Researcher: The target is a DUF4426 domain-containing protein from Verrucomicrobiota: MINNYVFTSVNAYTIGRSFVLSLSLFLCSCLDFGDDIELVGAEITGKEINYVSEITGLTLPDGTEPVGYYFLGSGIDRALVLKVMIPNDQKEEFLKNEIFEKGNDTKSNHAIAKQQAWWKVDELTERIDRKIELPKAKYLECTVGLEDGKIHAYVTWFEI

The starting design is a 63-residue minibinder: LIKQIITKIIQITYLKTYLRNFYKARMDKDDSYDYFEDKLQFIFNMIRELGKQLKKLIKIALQ

Computed backbone of the complex, before any changes:
């Protein structure tokens, strides 16, 4: 019933609607449908860090060192993950981020980054998990804990 | 070709609505069930693959 309803039932007025659809598809194709991007260590620059801070609202403390970055460029909905090492004396500054005050404290899912070798969130100890819904159907998951004696933060952000 | 594009948009929209409702219903629950994480990942990957297919179809339509 629904599978062809939109397309077949309006066929008589197709000229006007085809123009609108064609214009809409043209505008969509002008969007940057980028490829997946994985960056590790020194490949991660201030550009990526600023981008993550802007979209997530996270403030990363001074001395934060990026470890891994993975961006999924489907072109429809964005998704990314970031792993950083936070200096141990900056943990409490990082925990001042809104997600740690207002977020749900249930275990983070981190469903995006399961294949990256640097993604070791299950190895963390003293783990703190938070999830929060951001405006416009964005979602943020953040997990903080000890890895190899240093504080690491695992960030997952996606649109749906 | 136009039918294929519209079909993909409808499929993506349906799956996005489903995934959003599913994720939101579980956000405030302590869910350690591996089935839940696997289901999230599966649906997310389906949307991603449909998006890639849509991108290819749109590029063909504009040639």
């Amino acid at each position: 019933m629904i599978n062809n309803y939109v397309f077949t039932s309006v066929n008589a007025y197709t000229i006007g609607r085809s123009f609108v659809l064609s214009l809409s598809l043209f505008l969509c194709s002008c969007l940057d449908f980028g490829d997946d991007i994985e960056l590790v260590g020194a490949e991660i620059t201030g550009k990526e860090i600023n981008y993550v801070s802007e979209i997530t609202g996270l403030t990363l403390p001074d001395g934060t060192e990026p470890v891994g970055y993975y961006f999924l460029g489907s072109g429809i909905d964005r998704a990314l993950v970031l792993k950083v090492m936070i200096p141990n004396d900056q943990k409490e500054e990082f925990l001042k981020n809104e997600i740690f005050e207002k977020g749900n404290d249930t275990k983070s899912n981190h469903a995006i980054a399961k294949q990256q070798a640097w993604w070791k969130v299950d190895e963390l100890t003293e783990r703190i998990d938070r999830k929060i819904e951001l405006p416009k159907a964005k979602y943020l998951e953040c997990t903080v804990g000890l890895e190899d004696g240093k504080i690491h933060a695992y960030v997952t952000w996606f649109e749906i | 070709l136009i039918k294929q594009i519209i079909t993909k948009i409808i499929q993506i929209t349906y799956l996005k609505t489903y995934l959003r409702n599913f994720y939101k219903a579980r956000m405030d629950k302590d869910d350690s069930y591996d089935y839940f994480e696997d289901k999230l990942q599966f649906i997310f990957n389906m949307i991603r693959e449909l998006g890639k297919q849509l991108k290819k179809l749109i590029k063909i339509a504009l040639q």

Modeller: All structures and binding outcomes here are computed predictions, not experimental measurements.

Researcher: Does Q41L, in the binder's second helix, strengthen or weaken the complex?

Modeller: It strengthens the predicted complex greatly. Glutamine hydrogen-bonds to the backbone of target A111, whereas leucine rests against both A111 and I112, suggesting that this patch prefers a nonpolar partner. Elsewhere, binder R20 and K52 gain contacts with target A137 and S74, and binder K55 moves from target F33 to L31. This candidate becomes the working design.

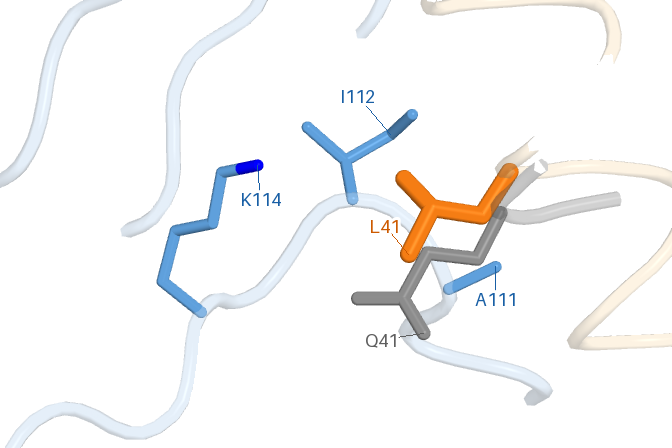
Q41L is shown with the old side chain in gray, the new one in orange, and target A111, I112 and K114 in blue. Each close-up shows one of several predicted models, with close polar atoms joined by dashes; only those that persist from model to model count as bonds in the text.

Researcher: Would E37Q, in the same helix, be a gain or a loss for binding?

Modeller: Neither, as modelled. Glutamine keeps glutamate's contact with target N109 and adds a hydrogen bond to its backbone, while binder I58 loses touch with target L27. The negative charge seems dispensable, but the working design keeps E37.

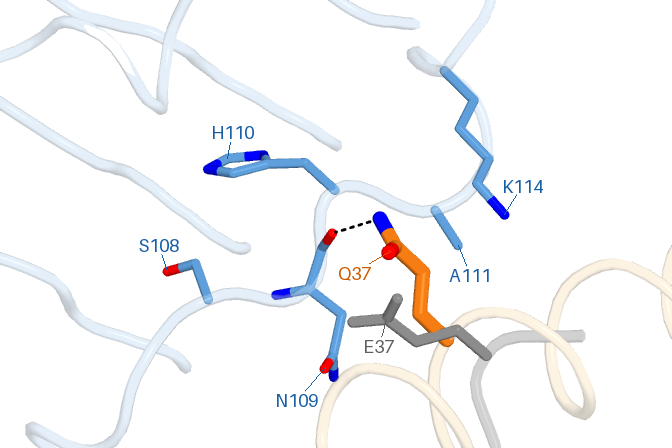
E37Q is shown near target N109, A111 and K114.

Researcher: Does a candidate with D28H, in the binder's loop, outperform the working design?

Modeller: No, it is predicted to bind far worse, so D28 stays. Either residue only grazes target N104 and T106. Farther away, binder R48 trades its hydrogen bond to target S74 for simple contact, binder K52 leaves that serine, and binder K55 shifts from target L31 to F33. The local contacts do not explain so large a drop.

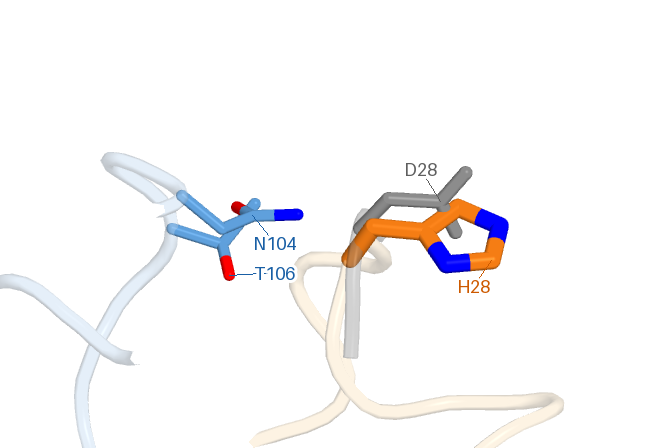
D28H is shown beside target N104 and T106.

Researcher: Is the binder worse after L40M, in the second helix?

Modeller: No, predicted binding is about the same. Leucine lies against target A111, and methionine also reaches target F158. Touching that ring with a flexible chain apparently adds little, and the substitution is set aside.

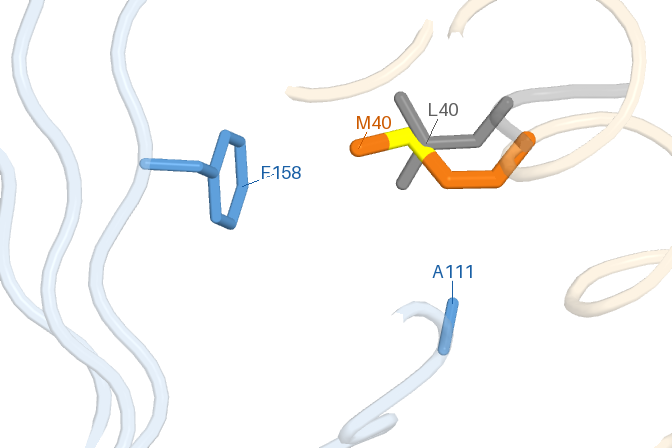
L40M is shown with target A111 and F158.

Researcher: Does K16Y, in the first helix, make the complex stronger or weaker?

Modeller: Much weaker in the prediction, so K16 stays. Lysine forms a salt bridge with target D77, which neutral tyrosine cannot replace. That is a plausible cause, though this candidate has no reliable bound structure to inspect.

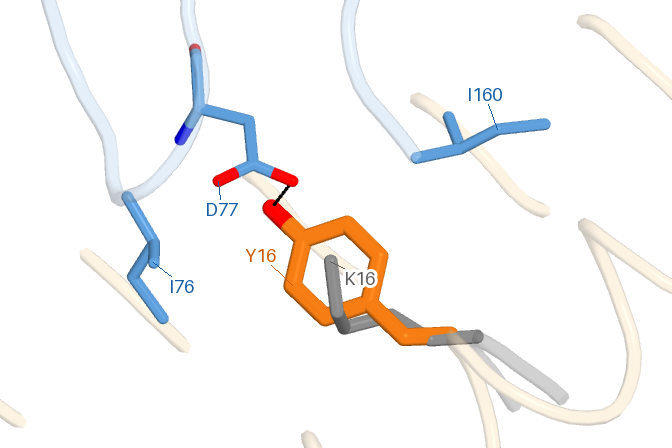
K16Y is shown with target I76, D77 and I160.

Researcher: Would binding gain or lose from N45Y, in the second helix?

Modeller: It is expected to lose, so N45 remains. Neither side chain touches the target consistently. Binder E37, K52 and K55 lose contacts with target N109, S74 and L31, respectively, and the last meets target F33 instead. The effect may therefore be indirect.

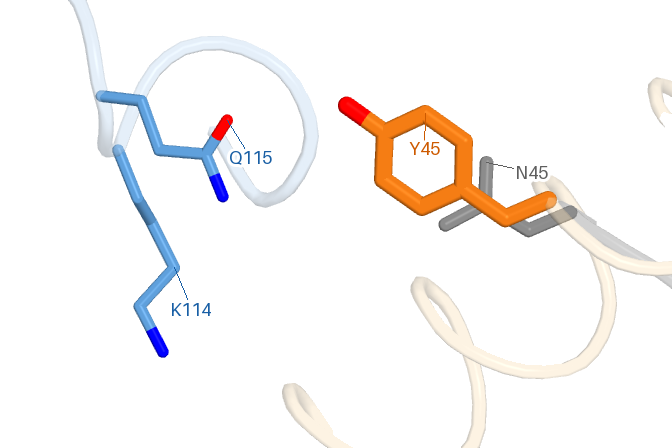
N45Y is shown with target K114 and Q115.

Researcher: Is it fair to say that F44I, also in the second helix, beats the working design?

Modeller: No, its computed binding falls far short. Phenylalanine nestles against target A79, I112 and I160, while isoleucine only brushes I112. Other contacts go too, including binder L40 against target A111. The smaller, branched side chain probably cannot span this hydrophobic patch. F44 is kept.

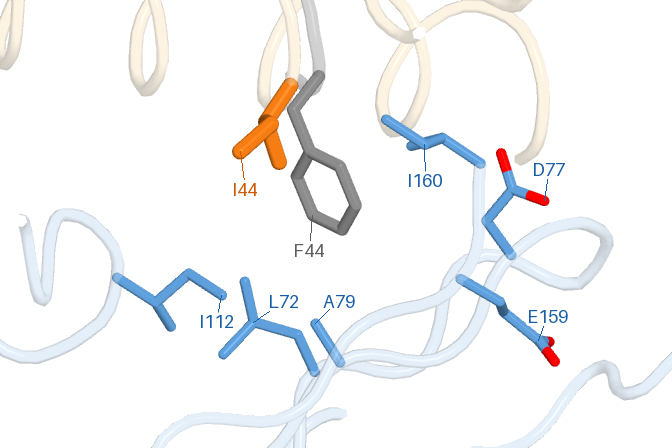
F44I is shown among target L72, A79, I112 and I160.

Researcher: Does Y23L, in the first helix, leave a poorer binder?

Modeller: Yes, a far poorer one by prediction, so Y23 stays. Tyrosine sits against target Y139 and F158 and hydrogen-bonds to target E141. Leucine has neither ring nor hydroxyl, and the candidate cannot be placed on the target with confidence. Which feature matters more is unresolved.

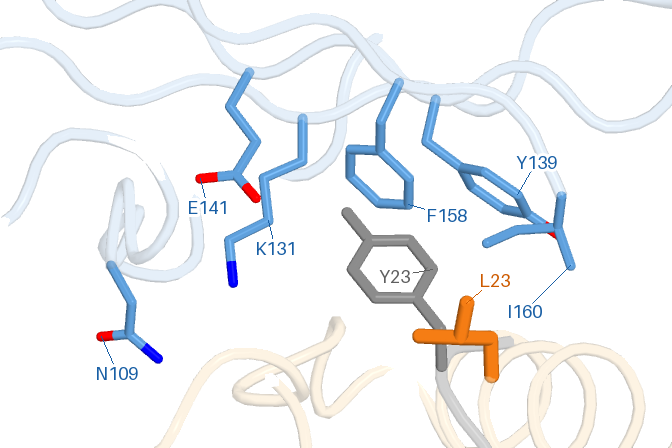
Y23L is shown with target Y139, E141 and F158.

Researcher: Does K24P, next door, strengthen or weaken the complex?

Modeller: It weakens the modelled complex severely. Lysine forms a salt bridge with target E133 and leans on target Y139; with proline, no dependable binding arrangement emerges. Proline removes the charge and tends to disrupt helices, and either could be responsible. K24 is retained.

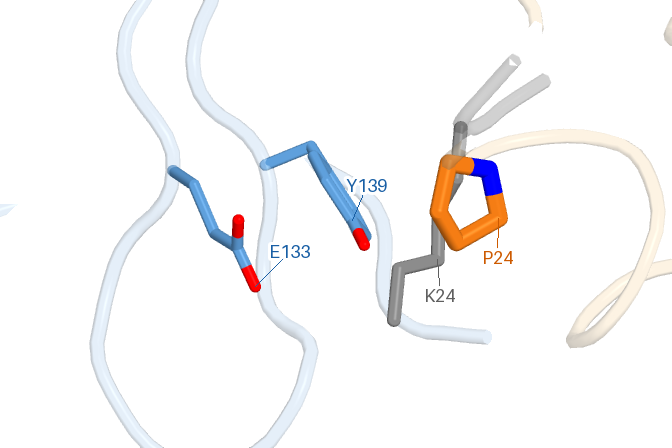
K24P is shown beside target E133 and Y139.

Researcher: Would M27F, at the end of the first helix, be a gain or a loss?

Modeller: A predicted loss, so M27 remains. Methionine fits against target K131, I132, E133 and Y139. Phenylalanine preserves the backbone hydrogen bonds to target T106 and K131 but exchanges target E133 for N104. Although new contacts appear elsewhere, the rigid ring may fit this site less well than a flexible chain.

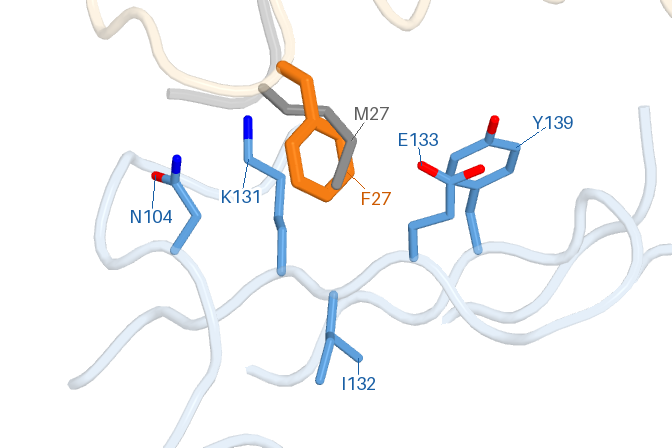
M27F is shown with target N104, K131, I132, E133 and Y139.

Researcher: Does R20W, in the first helix, outperform the working design?

Modeller: No, it is expected to bind much worse, and R20 stays. Arginine touches target A137 and I160 and hydrogen-bonds to the latter's backbone. Tryptophan still touches I160, and contacts and hydrogen-bonds to target Y139, but loses A137 and the backbone bond. Binder F44 also parts from target I160. Since that residue ends the target chain, a positive side chain may suit its terminal carboxylate.

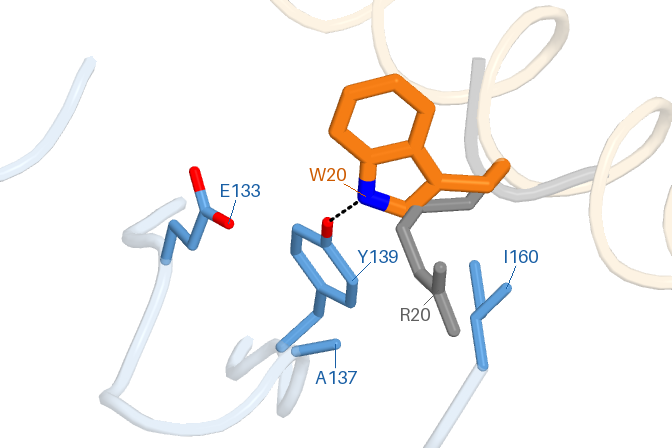
R20W is shown with target A137, Y139 and I160.

Researcher: Is binding worse after L40F, in the second helix?

Modeller: No, it is predicted to be better. Phenylalanine keeps leucine's contact with target A111 and adds target F158. Methionine also reaches F158 without benefit, so the ring's shape or aromatic character probably matters. Meanwhile, binder R20 gains target Y139, binder E37 moves from target N109 to A111, and binder F44 loses target A79. The working design now carries Q41L and L40F.

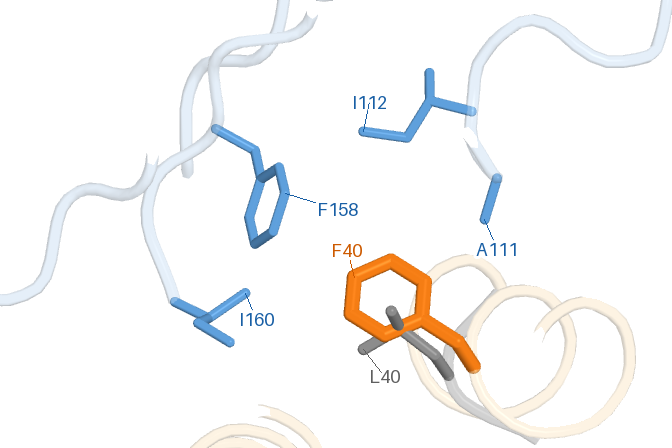
L40F is shown with target A111, I112, F158 and I160.

Researcher: Does Y33S, in the loop, strengthen or weaken that complex?

Modeller: Neither, in the prediction. Tyrosine and serine both lack a lasting target contact. Nearby binder loop residues pick up contacts with target K107 and N109, while binder L62 loses target L25. With no net benefit, Y33 stays.

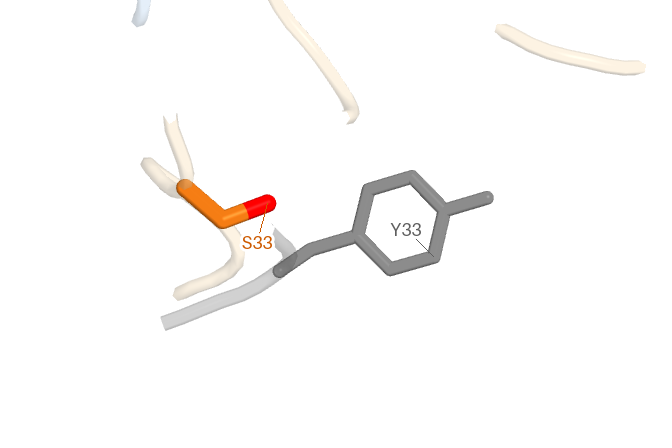
Y33S is shown with the old binder overlaid on the new pose and no target residue close enough to draw.

Researcher: Would D28H be a gain or a loss now that the binder has F40?

Modeller: Neither for predicted binding, so it is not adopted. Aspartate skims target N104 and T106, while histidine settles against N104. The same substitution is very costly in the binder with L40, so its effect seems to depend on the surrounding design, though the contacts do not show why.

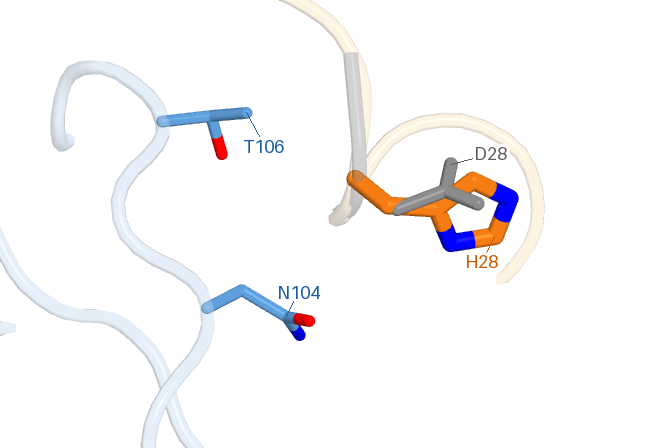
D28H is shown with target N104 and T106.

Researcher: Does F40I, back in the second helix, improve on the working design?

Modeller: No, modelled binding is worse, and F40 is kept. Isoleucine holds on to target A111 but misses F158, and binder R20 loses target Y139, among other shifts. This supports the inference that hydrophobicity alone does not match a ring here.

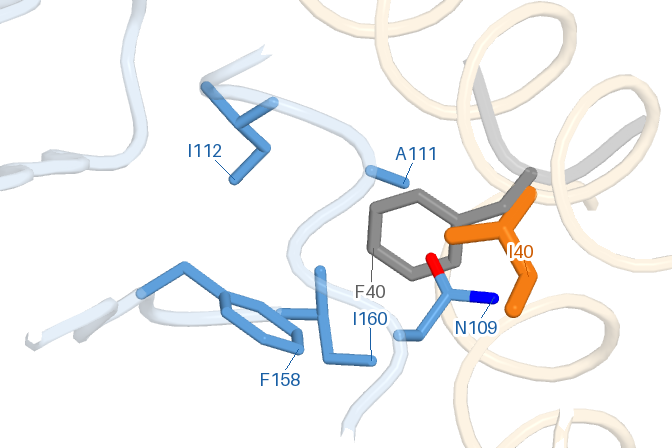
F40I is shown with target A111, I112 and F158.

Researcher: Is the binder worse with K55W, farther along that helix?

Modeller: No, it is expected to bind about equally well. Lysine hydrogen-bonds to the backbone of target L31, S74 and G75 and touches L31 and I76. Tryptophan instead lies against target C28, L31 and F33, with a few contacts shifting elsewhere. Nonpolar contact may offset the lost bonds. K55 stays.

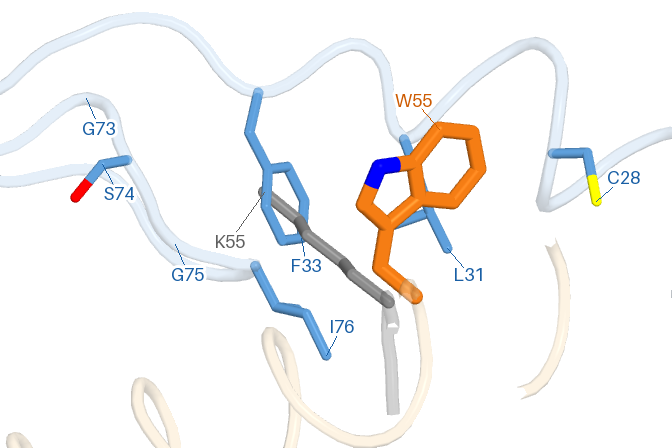
K55W is shown with target C28, L31, F33, S74 and G75.

Researcher: Which candidate ranks highest overall?

Modeller: The one with Q41L and L40F, which has a confidently modelled interface and is predicted to bind far better than the start: LIKQIITKIIQITYLKTYLRNFYKARMDKDDSYDYFEDKFLFIFNMIRELGKQLKKLIKIALQ

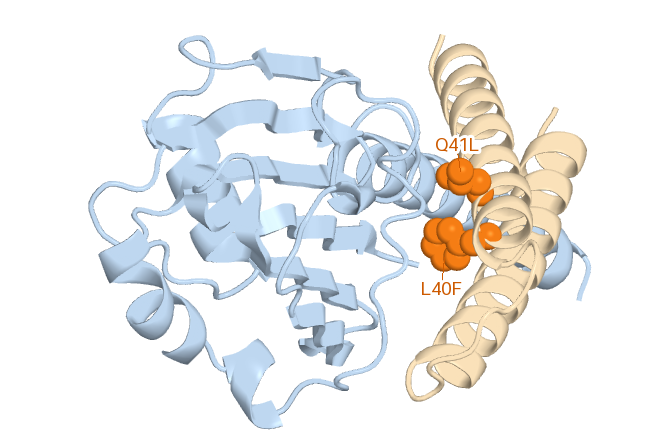
The whole final complex is shown with the target in pale blue, the binder in pale orange, and the side chains that differ from the start as orange spheres.

Researcher: What does this target want from a binder?

Modeller: The predictions favor a hydrophobic face on the binder's second helix: an aromatic ring at 40 for target A111 and F158, leucine at 41 beside target A111, and phenylalanine at 44 for target L72, I112 and I160.

On the first helix, they favor positive side chains at 16, 20 and 24, facing target D77, I160 and E133, respectively. Tyrosine at 23 suits target Y139, F158 and E141, and flexible methionine at 27 suits the target strand around I132.

Binder positions 33, 37 and 55 tolerate the substitutions tried, without predicted gain. The predictions argue against aliphatic replacements for the rings at 23, 40 and 44, aromatic residues at 16, 20, 27 and 45, and proline at 24, while histidine at 28 is neutral at best.